# Reading a Helical Minibinder Against an NTF2 Family Protein

The target is a nuclear transport factor 2 family protein from an unclassified *Marinobacter*.

Target sequence: MTVHSFNGHDATTNQQLSLLQEFMNLFNTIQAKRIGPLDAVYHPDVKFQDPFVTIQTRPELARYLEAAYHNVLSCRFQFGDPVLSGNAAYLPWLMTVCHKRLRGGDPIVVEGVSYLRDCDGRIIWHRDYFDAGQLVYENIPVLGAVVRWLRRHAG

Starting binder sequence: GLSAEAIALIKRVIREAIKNSEDNASINKLAKEQYRTAEKIQAAGGKDQGLIAELKAGLDKLKAEAKKEGNIEVVPLVEAIQLILYYSQ

Predicted structure:
């Protein structure tokens, strides 16, 4: 079965899958501290959210990604199969990242999902869901001390 | 008020934020300001509510600046301090 055999949505679904491929390519080319052009993937009015921030507009997203990857030594995504619903896509992934200020640069594995909505053939909404503990809290030793303190005092 | 253990832990977390902002002058300056406020709280025995309010406001500013600048290391450090303050009051 090919992509164009989906129930009456073949052309729209093909556009979504092509957009998702461009999205996946963009994030798997970051490992050399090179952020590919966002114009092909993101709508100018995109809204982005992850566990740390909410960003509005494509220029601000570019600034955020550039800053967030500043200390990344390498980053690779293993993308799973997307689930499509209307103009939305749920794209699961496994990220392996080496960050010079987290875990001494040793590999950190984080499971997550990108929720994406498209408009005019580009992503207009992007939200990443992942456990900030897997990425950051577990990999900065002083935060372990905070968790132990909280367990004694919060409950 | 803040216990001696809570103040010491807050200071440890702020020192980590200072370390993780050495390449960003605006974040680094704000983090150092919070450390000085924590020292004043410690000197006052952890009971000066004006200084504690000053720390809370300063942490809000620090978190906002870290978010604006994309410093994903400092944001959770500030949030950890905010949790210590919440459960100490």
């Amino acid at each position: 079965m090919t992509v164009h055999s989906f129930n009456g949505h073949d052309a729209t679904t093909n556009q979504q899958l092509s957009l998702l491929q461009e999205f996946m390519n963009l994030f798997n080319t970051i490992q050399a501290k090179r952020i590919g052009p966002l114009d092909a993937v993101y709508h100018p009015d995109v809204k982005f959210q992850d566990p740390f921030v909410t960003i509005q507009t494509r220029p601000e997203l570019a600034r955020y990604l550039e800053a967030a990857y500043h200390n990344v030594l390498s980053c690779r995504f293993q993308f799973g199969d997307p689930v499509l619903s209307g103009n939305a896509a749920y794209l699961p992934w496994l990220m392996t990242v080496c960050h010079k200020r987290l875990r001494g640069g040793d590999p950190i594995v984080v499971e997550g999902v990108s929720y994406l909505r498209d408009c005019d053939g580009r992503i207009i909404w992007h939200r990443d869901y992942f456990d900030a503990g897997q990425l950051v809290y577990e990999n900065i030793p002083v935060l372990g001390a905070v968790v132990r303190w909280l367990r004694r005092h919060a409950g | 008020g803040l216990s001696a253990e809570a103040i010491a832990l807050i200071k440890r977390v702020i020192r980590e934020a200072i370390k993780n902002s050495e390449d960003n002058a605006s974040i680094n300056k704000l983090a150092k300001e919070q450390y000085r406020t924590a020292e004043k709280i410690q000197a006052a025995g952890g009971k000066d509510q004006g200084l504690i309010a000053e720390l809370k406001a300063g942490l809000d500013k620090l978190k906002a600046e870290a978010k604006k600048e994309g410093n994903i290391e400092v944001v959770p450090l500030v949030e950890a301090i905010q949790l210590i303050l919440y459960y100490s009051q």

Every complex discussed here is a computer-generated model, and every effect on binding is a prediction made by scoring that model, not a laboratory measurement.

## 1. A80F

If A80F is introduced into the starting binder, binding to the target is predicted to weaken, so A80 stays. This residue lies on the binder's helix 4, where the small alanine rests against the target's V146. With F80, the model no longer places the side chain dependably, and that contact is lost from the picture. A likely reason is size: phenylalanine is far bulkier than alanine, and the space beside V146 may not accommodate it.

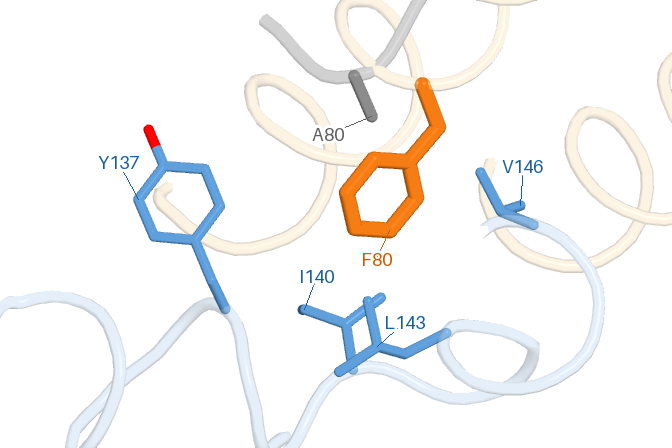
A80F: the old alanine is gray, the new phenylalanine orange, and the target's Y137, I140, L143 and V146 blue. Throughout, dashed lines are the polar contacts of just the one model drawn; only those that persist from model to model count as bonds in the text.

## 2. G70F/P76I

Here's what G70F/P76I does to this binder: it raises predicted affinity by a large margin, and both mutations enter the current lead. G70, in the loop before helix 4, makes only slight contact with the target's Y64, A67 and A68. F70 instead lies against I55, R63 and Y64. On helix 4, P76 touches V136 and Y137, and I76 keeps both while adding I140. The binder's K68 also gains a backbone hydrogen bond to R63, while E79 loses its hydrogen bond to Y137. The added nonpolar surface probably helps, but this pair alone cannot divide the credit.

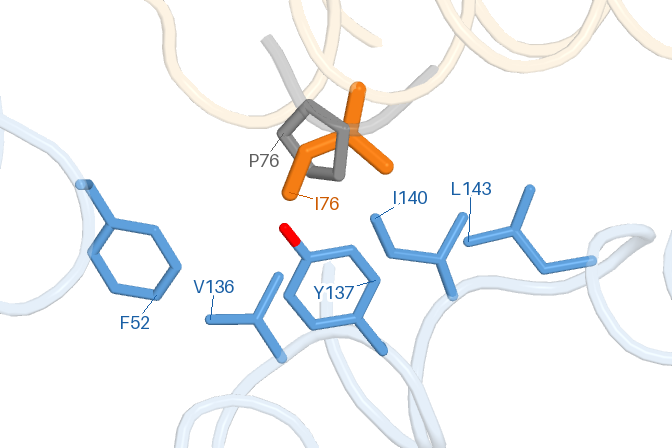
P76I, shown with the target's F52, V136, Y137, I140 and L143.

## 3. F70G/E73L

According to the prediction, the F70G/E73L variant binds the target far worse than the current lead, which therefore keeps F70 and E73. The first mutation returns the loop to glycine, and the contacts with I55 and R63 disappear, leaving only a light touch on Y64, A67 and A68. The second, on helix 4, replaces a glutamate lying against I140 with a leucine that meets R101, L102 and V136. K68 also loses its backbone hydrogen bond to R63. Losing the aromatic ring at 70 plausibly costs a good deal, although the leucine's share remains unknown.

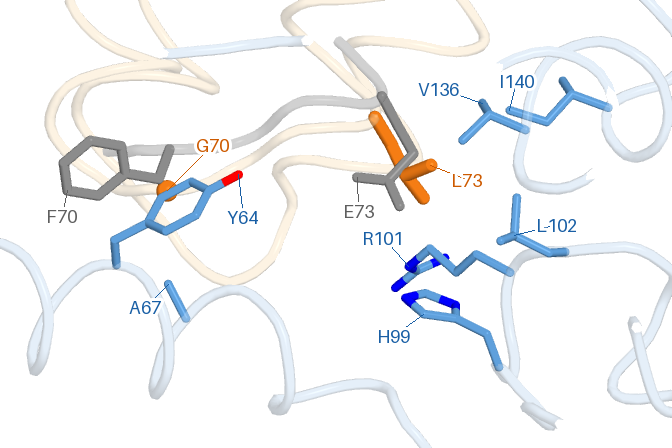
F70G and E73L, shown with the target's Y64, A67, H99, R101, L102, V136 and I140.

## 4. I7V/F70G

The I7V/F70G variant's predicted affinity for the target decreased greatly, and the current lead is unchanged. Residue 7, on helix 1, has no steady contact with the target as either isoleucine or valine. Position 70 again trades a phenylalanine against I55, R63 and Y64 for a glycine that hardly reaches the surface. Because I7V changes no direct contact, the loss more likely comes from F70G, which points to the aromatic side chain as an important anchor. That remains an inference, since the two mutations arrive together.

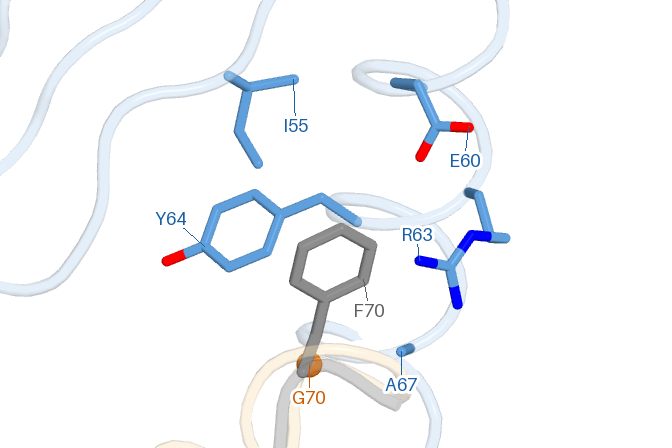
F70G, shown with the target's I55, E60, R63, Y64 and A67.

## 5. N20M

Binding with N20M is predicted to improve, and M20 joins the current lead. Position 20 is near the end of helix 1. There, N20 lies against the target's R101, while M20 keeps that contact and also reaches I140. The neighboring K19 gives up a backbone hydrogen bond to R101, yet the overall prediction still favors the change. Methionine is longer and less polar than asparagine, which probably suits the nonpolar I140. As a single mutation, this is a cleaner comparison than the pairs before it.

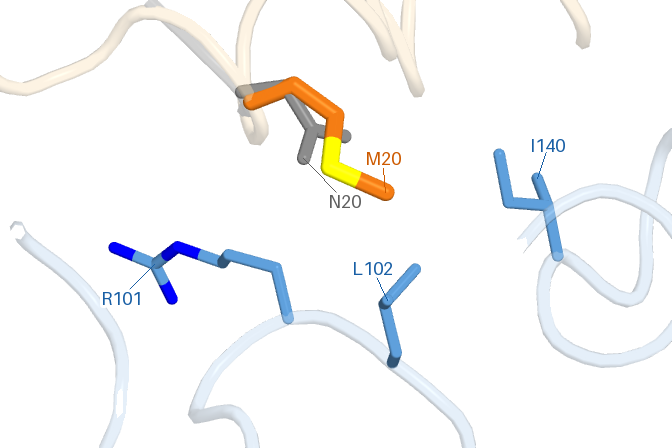
N20M, shown with the target's R101, L102 and I140.

## 6. L9R/L77P

If L9R/L77P is introduced into the binder, binding to the target is predicted to weaken severely, so both leucines remain. L9, on helix 1, sits among the target's A145, V146 and W149. L77, on helix 4, rests on I140 and L143. Neither replacement settles into a dependable position in the model. Arginine brings charge to a nonpolar patch, and proline tends to disrupt helices, so either could be harmful. The pair does not show which matters more.

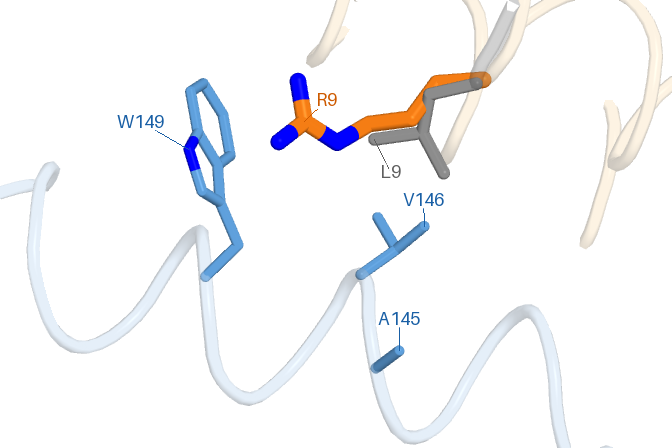
L9R, shown with the target's A145, V146 and W149.

## 7. A6L/L83Y

Here's what A6L/L83Y does to this binder: it lowers predicted affinity by a large margin, and the current lead stands. A6 on helix 1 touches W149, and L6 still does. L83 on helix 4 touches L150, and Y83 still does. The visible loss is next door, where E5 no longer lies against W149. Both new side chains are larger, so crowding is possible, but the listed contacts do not fully explain so large a drop.

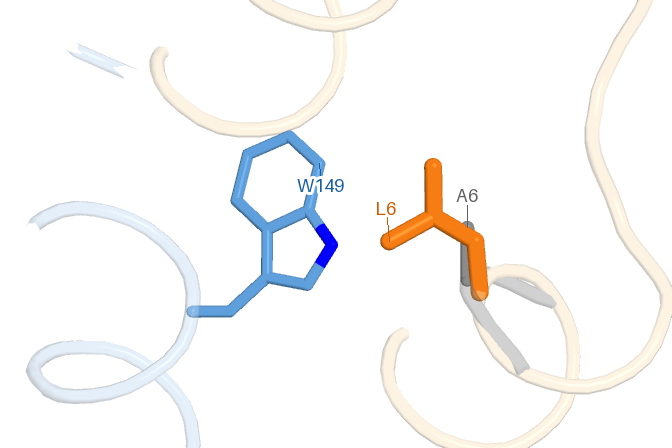
A6L, shown with the target's W149.

## 8. V13L/K19R/D23Q

According to the prediction, the V13L/K19R/D23Q variant binds the target about as well as the current lead, which is kept as it was. On helix 1, V13 touches V142, and L13 adds V146. Also on helix 1, K19 barely meets R101, while R19 sits close to that residue with the same positive charge. In the following loop, D23 hydrogen-bonds to H70, whereas Q23 only lies against it. Elsewhere, E16, E73 and L77 each lose a nonpolar contact. Gains and losses may cancel, but the individual effects cannot be separated.

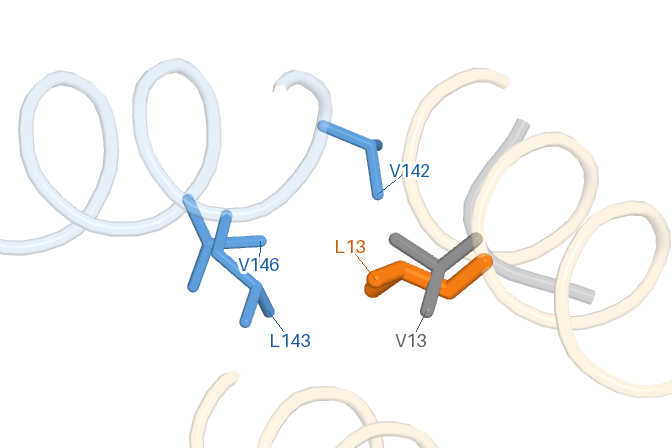
V13L, shown with the target's V142, L143 and V146.

## 9. E73Q

The E73Q variant's predicted affinity for the target was maintained, more or less, and E73 stays in the current lead. On helix 4, both glutamate and glutamine lie against I140. The neighboring I72 gains a contact with Y64, with no clear predicted benefit. The two side chains are similar in size, which may be why removing the negative charge makes little difference here.

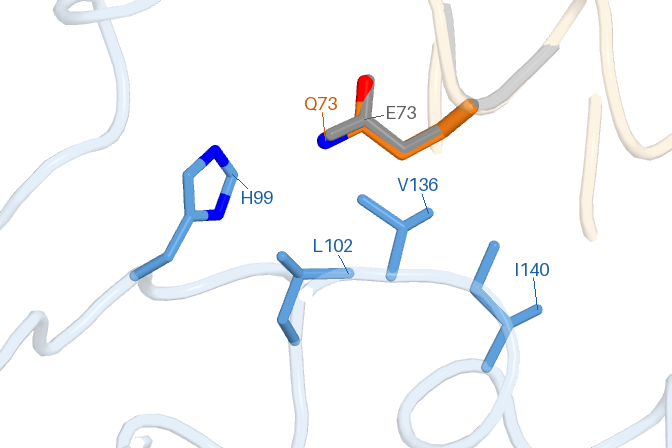
E73Q, shown with the target's H99, L102, V136 and I140.

## 10. E5M/E73D

Binding with E5M/E73D is predicted to worsen, and neither mutation is carried forward. On helix 1, E5 lies against W149 and forms a salt bridge with the target's R152. M5 has only a slight brush with R152. On helix 4, E73 gives up its contact with I140, and D73 makes just light contact with H99, L102 and V136. Methionine has no charge with which to pair with R152, a plausible part of the loss, but the shorter aspartate may contribute too.

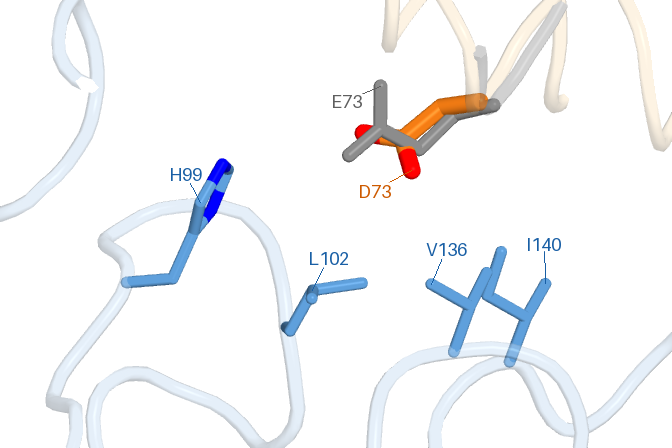
E73D, shown with the target's H99, L102, V136 and I140.

## 11. N24Y

If N24Y is introduced into the binder, binding to the target is predicted to stay about the same, so N24 remains. This loop residue has no steady contact with the target. Y24 does gain one, lying against H70. The new aromatic contact apparently adds little overall, a reminder that an extra contact need not mean stronger predicted binding.

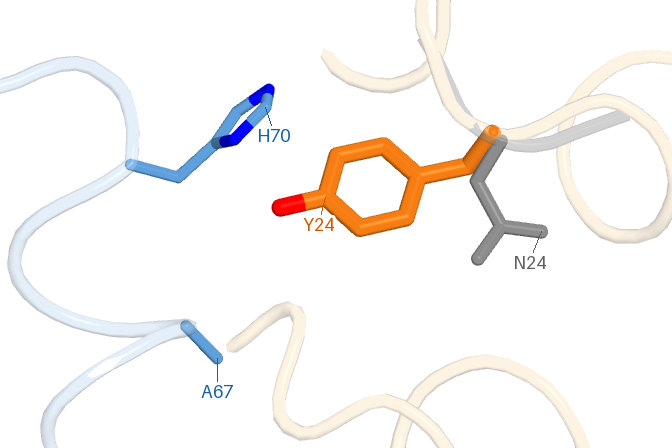
N24Y, shown with the target's A67 and H70.

## 12. F70Y/N71D/E73Q

Here's what F70Y/N71D/E73Q does to this binder: it raises predicted affinity, and all three mutations enter the current lead. In the loop, Y70 keeps F70's contacts with I55, E60, R63 and Y64, adds V53, and hydrogen-bonds to E60. Beside it, N71 has no steady contact, while D71 forms a salt bridge with R101. On helix 4, Q73 still touches I140 and now hydrogen-bonds to R101. M20 gives up I140 but gains a backbone hydrogen bond to R101, and E22 loses its salt bridge there. The added polar pairing may explain the gain, although no single mutation can claim it.

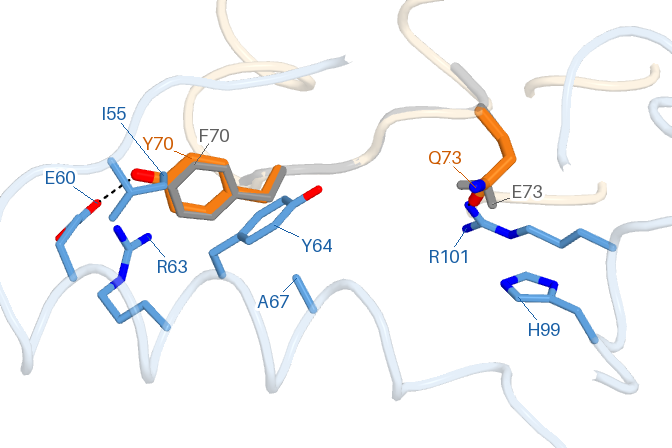
F70Y and E73Q, shown with the target's I55, E60, R63, Y64, A67, H99 and R101.

## 13. E5Q/V13L/Y87G

According to the prediction, the E5Q/V13L/Y87G variant binds the target worse than the current lead, which keeps all three original residues. On helix 1, E5 loses both W149 and its salt bridge with R152 when it becomes glutamine, while L13 adds V146 to V13's contact with V142. On helix 4, Y87 lies against W149, L150 and A154, but G87 only grazes W149. Losing a charge and an aromatic ring plausibly outweighs the small gain at 13, though their shares are not resolved.

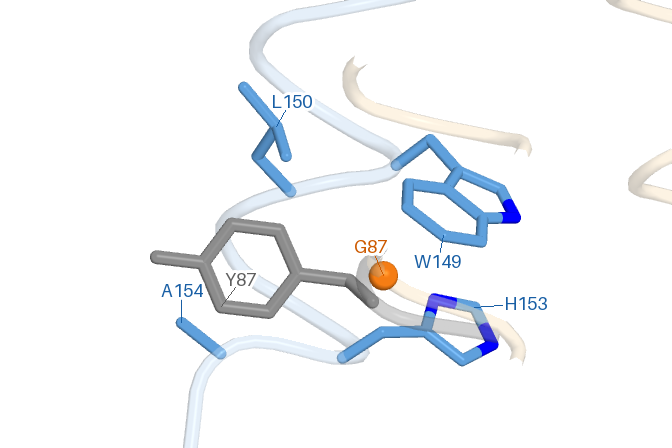
Y87G, shown with the target's W149, L150, H153 and A154.

## 14. Y87W

The Y87W variant's predicted affinity for the target was maintained, with no clear difference, and Y87 stays. Near the end of helix 4, W87 preserves the tyrosine's contacts with W149, L150 and A154 and adds G155. Both side chains are large and aromatic, which probably explains why either serves here.

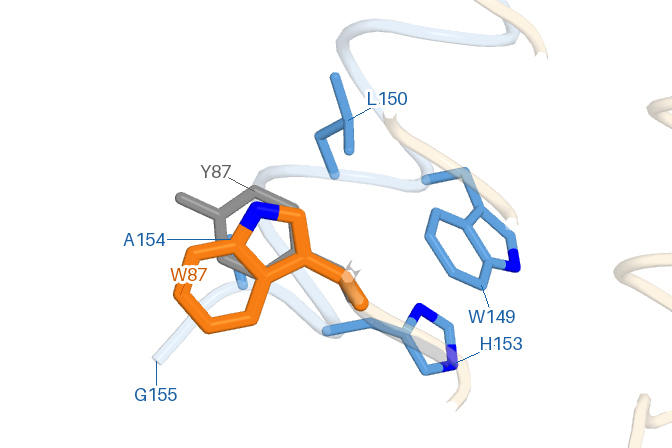
Y87W, shown with the target's W149, L150, H153, A154 and G155.

## 15. Y70H

Binding with Y70H is predicted to worsen greatly, so Y70 is retained. Histidine keeps the hydrogen bond to E60 and the contacts with E60, R63 and Y64, but loses V53 and I55. Q73 also loses its packing against R101. Histidine is smaller and more polar than tyrosine, which probably makes it a poorer partner for the nonpolar V53 and I55. Keeping the hydrogen bond is evidently not enough.

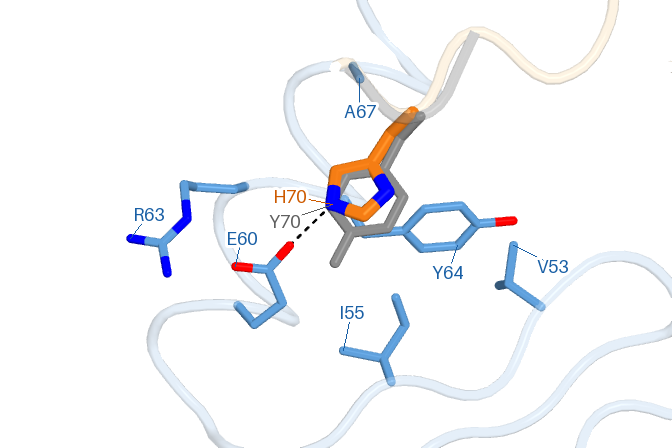
Y70H, shown with the target's V53, I55, E60, R63, Y64 and A67.

## The best design

The best design overall is the lead formed at candidate 12. It differs from the starting binder by N20M, G70Y, N71D, E73Q and P76I, and its predicted binding is far better.

Final binder sequence: GLSAEAIALIKRVIREAIKMSEDNASINKLAKEQYRTAEKIQAAGGKDQGLIAELKAGLDKLKAEAKKEYDIQVVILVEAIQLILYYSQ

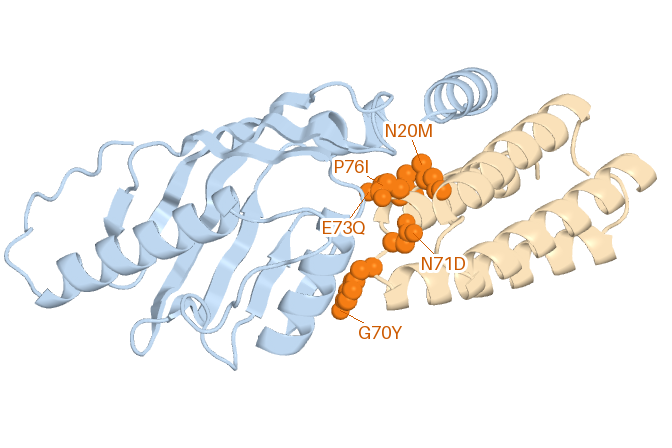
The whole final complex, with the target pale blue, the binder pale orange, and the side chains that differ from the start as orange spheres.

## What this target wants from a binder

The predictions favor a large aromatic side chain at binder position 70, facing the target's V53, I55 and Y64. Phenylalanine and tyrosine both appear in improved designs. Histidine alone is much worse, and glycine appears in two much weaker pairs.

Around the target's R101 and I140, the predictions favor methionine at 20. Aspartate at 71 and glutamine at 73 belong to an improved set, but glutamine alone made little difference earlier, and the aspartate was never tested alone. Leucine and aspartate at 73 appear only in weaker combinations. Isoleucine at 76 arrived with the first aromatic at 70, so its own value is unsettled.

Along W149 and its neighbors, small alanine at 80 is favored over phenylalanine, and either tyrosine or tryptophan suits 87. Glutamate at 5, able to pair with R152, looks worth keeping, as do the nonpolar leucines at 9 and 77, though the evidence against their replacements comes from combined mutations. The broad advice is to match nonpolar patches with well-fitting nonpolar side chains, place complementary charge near the arginines, and avoid unneeded bulk at tight positions.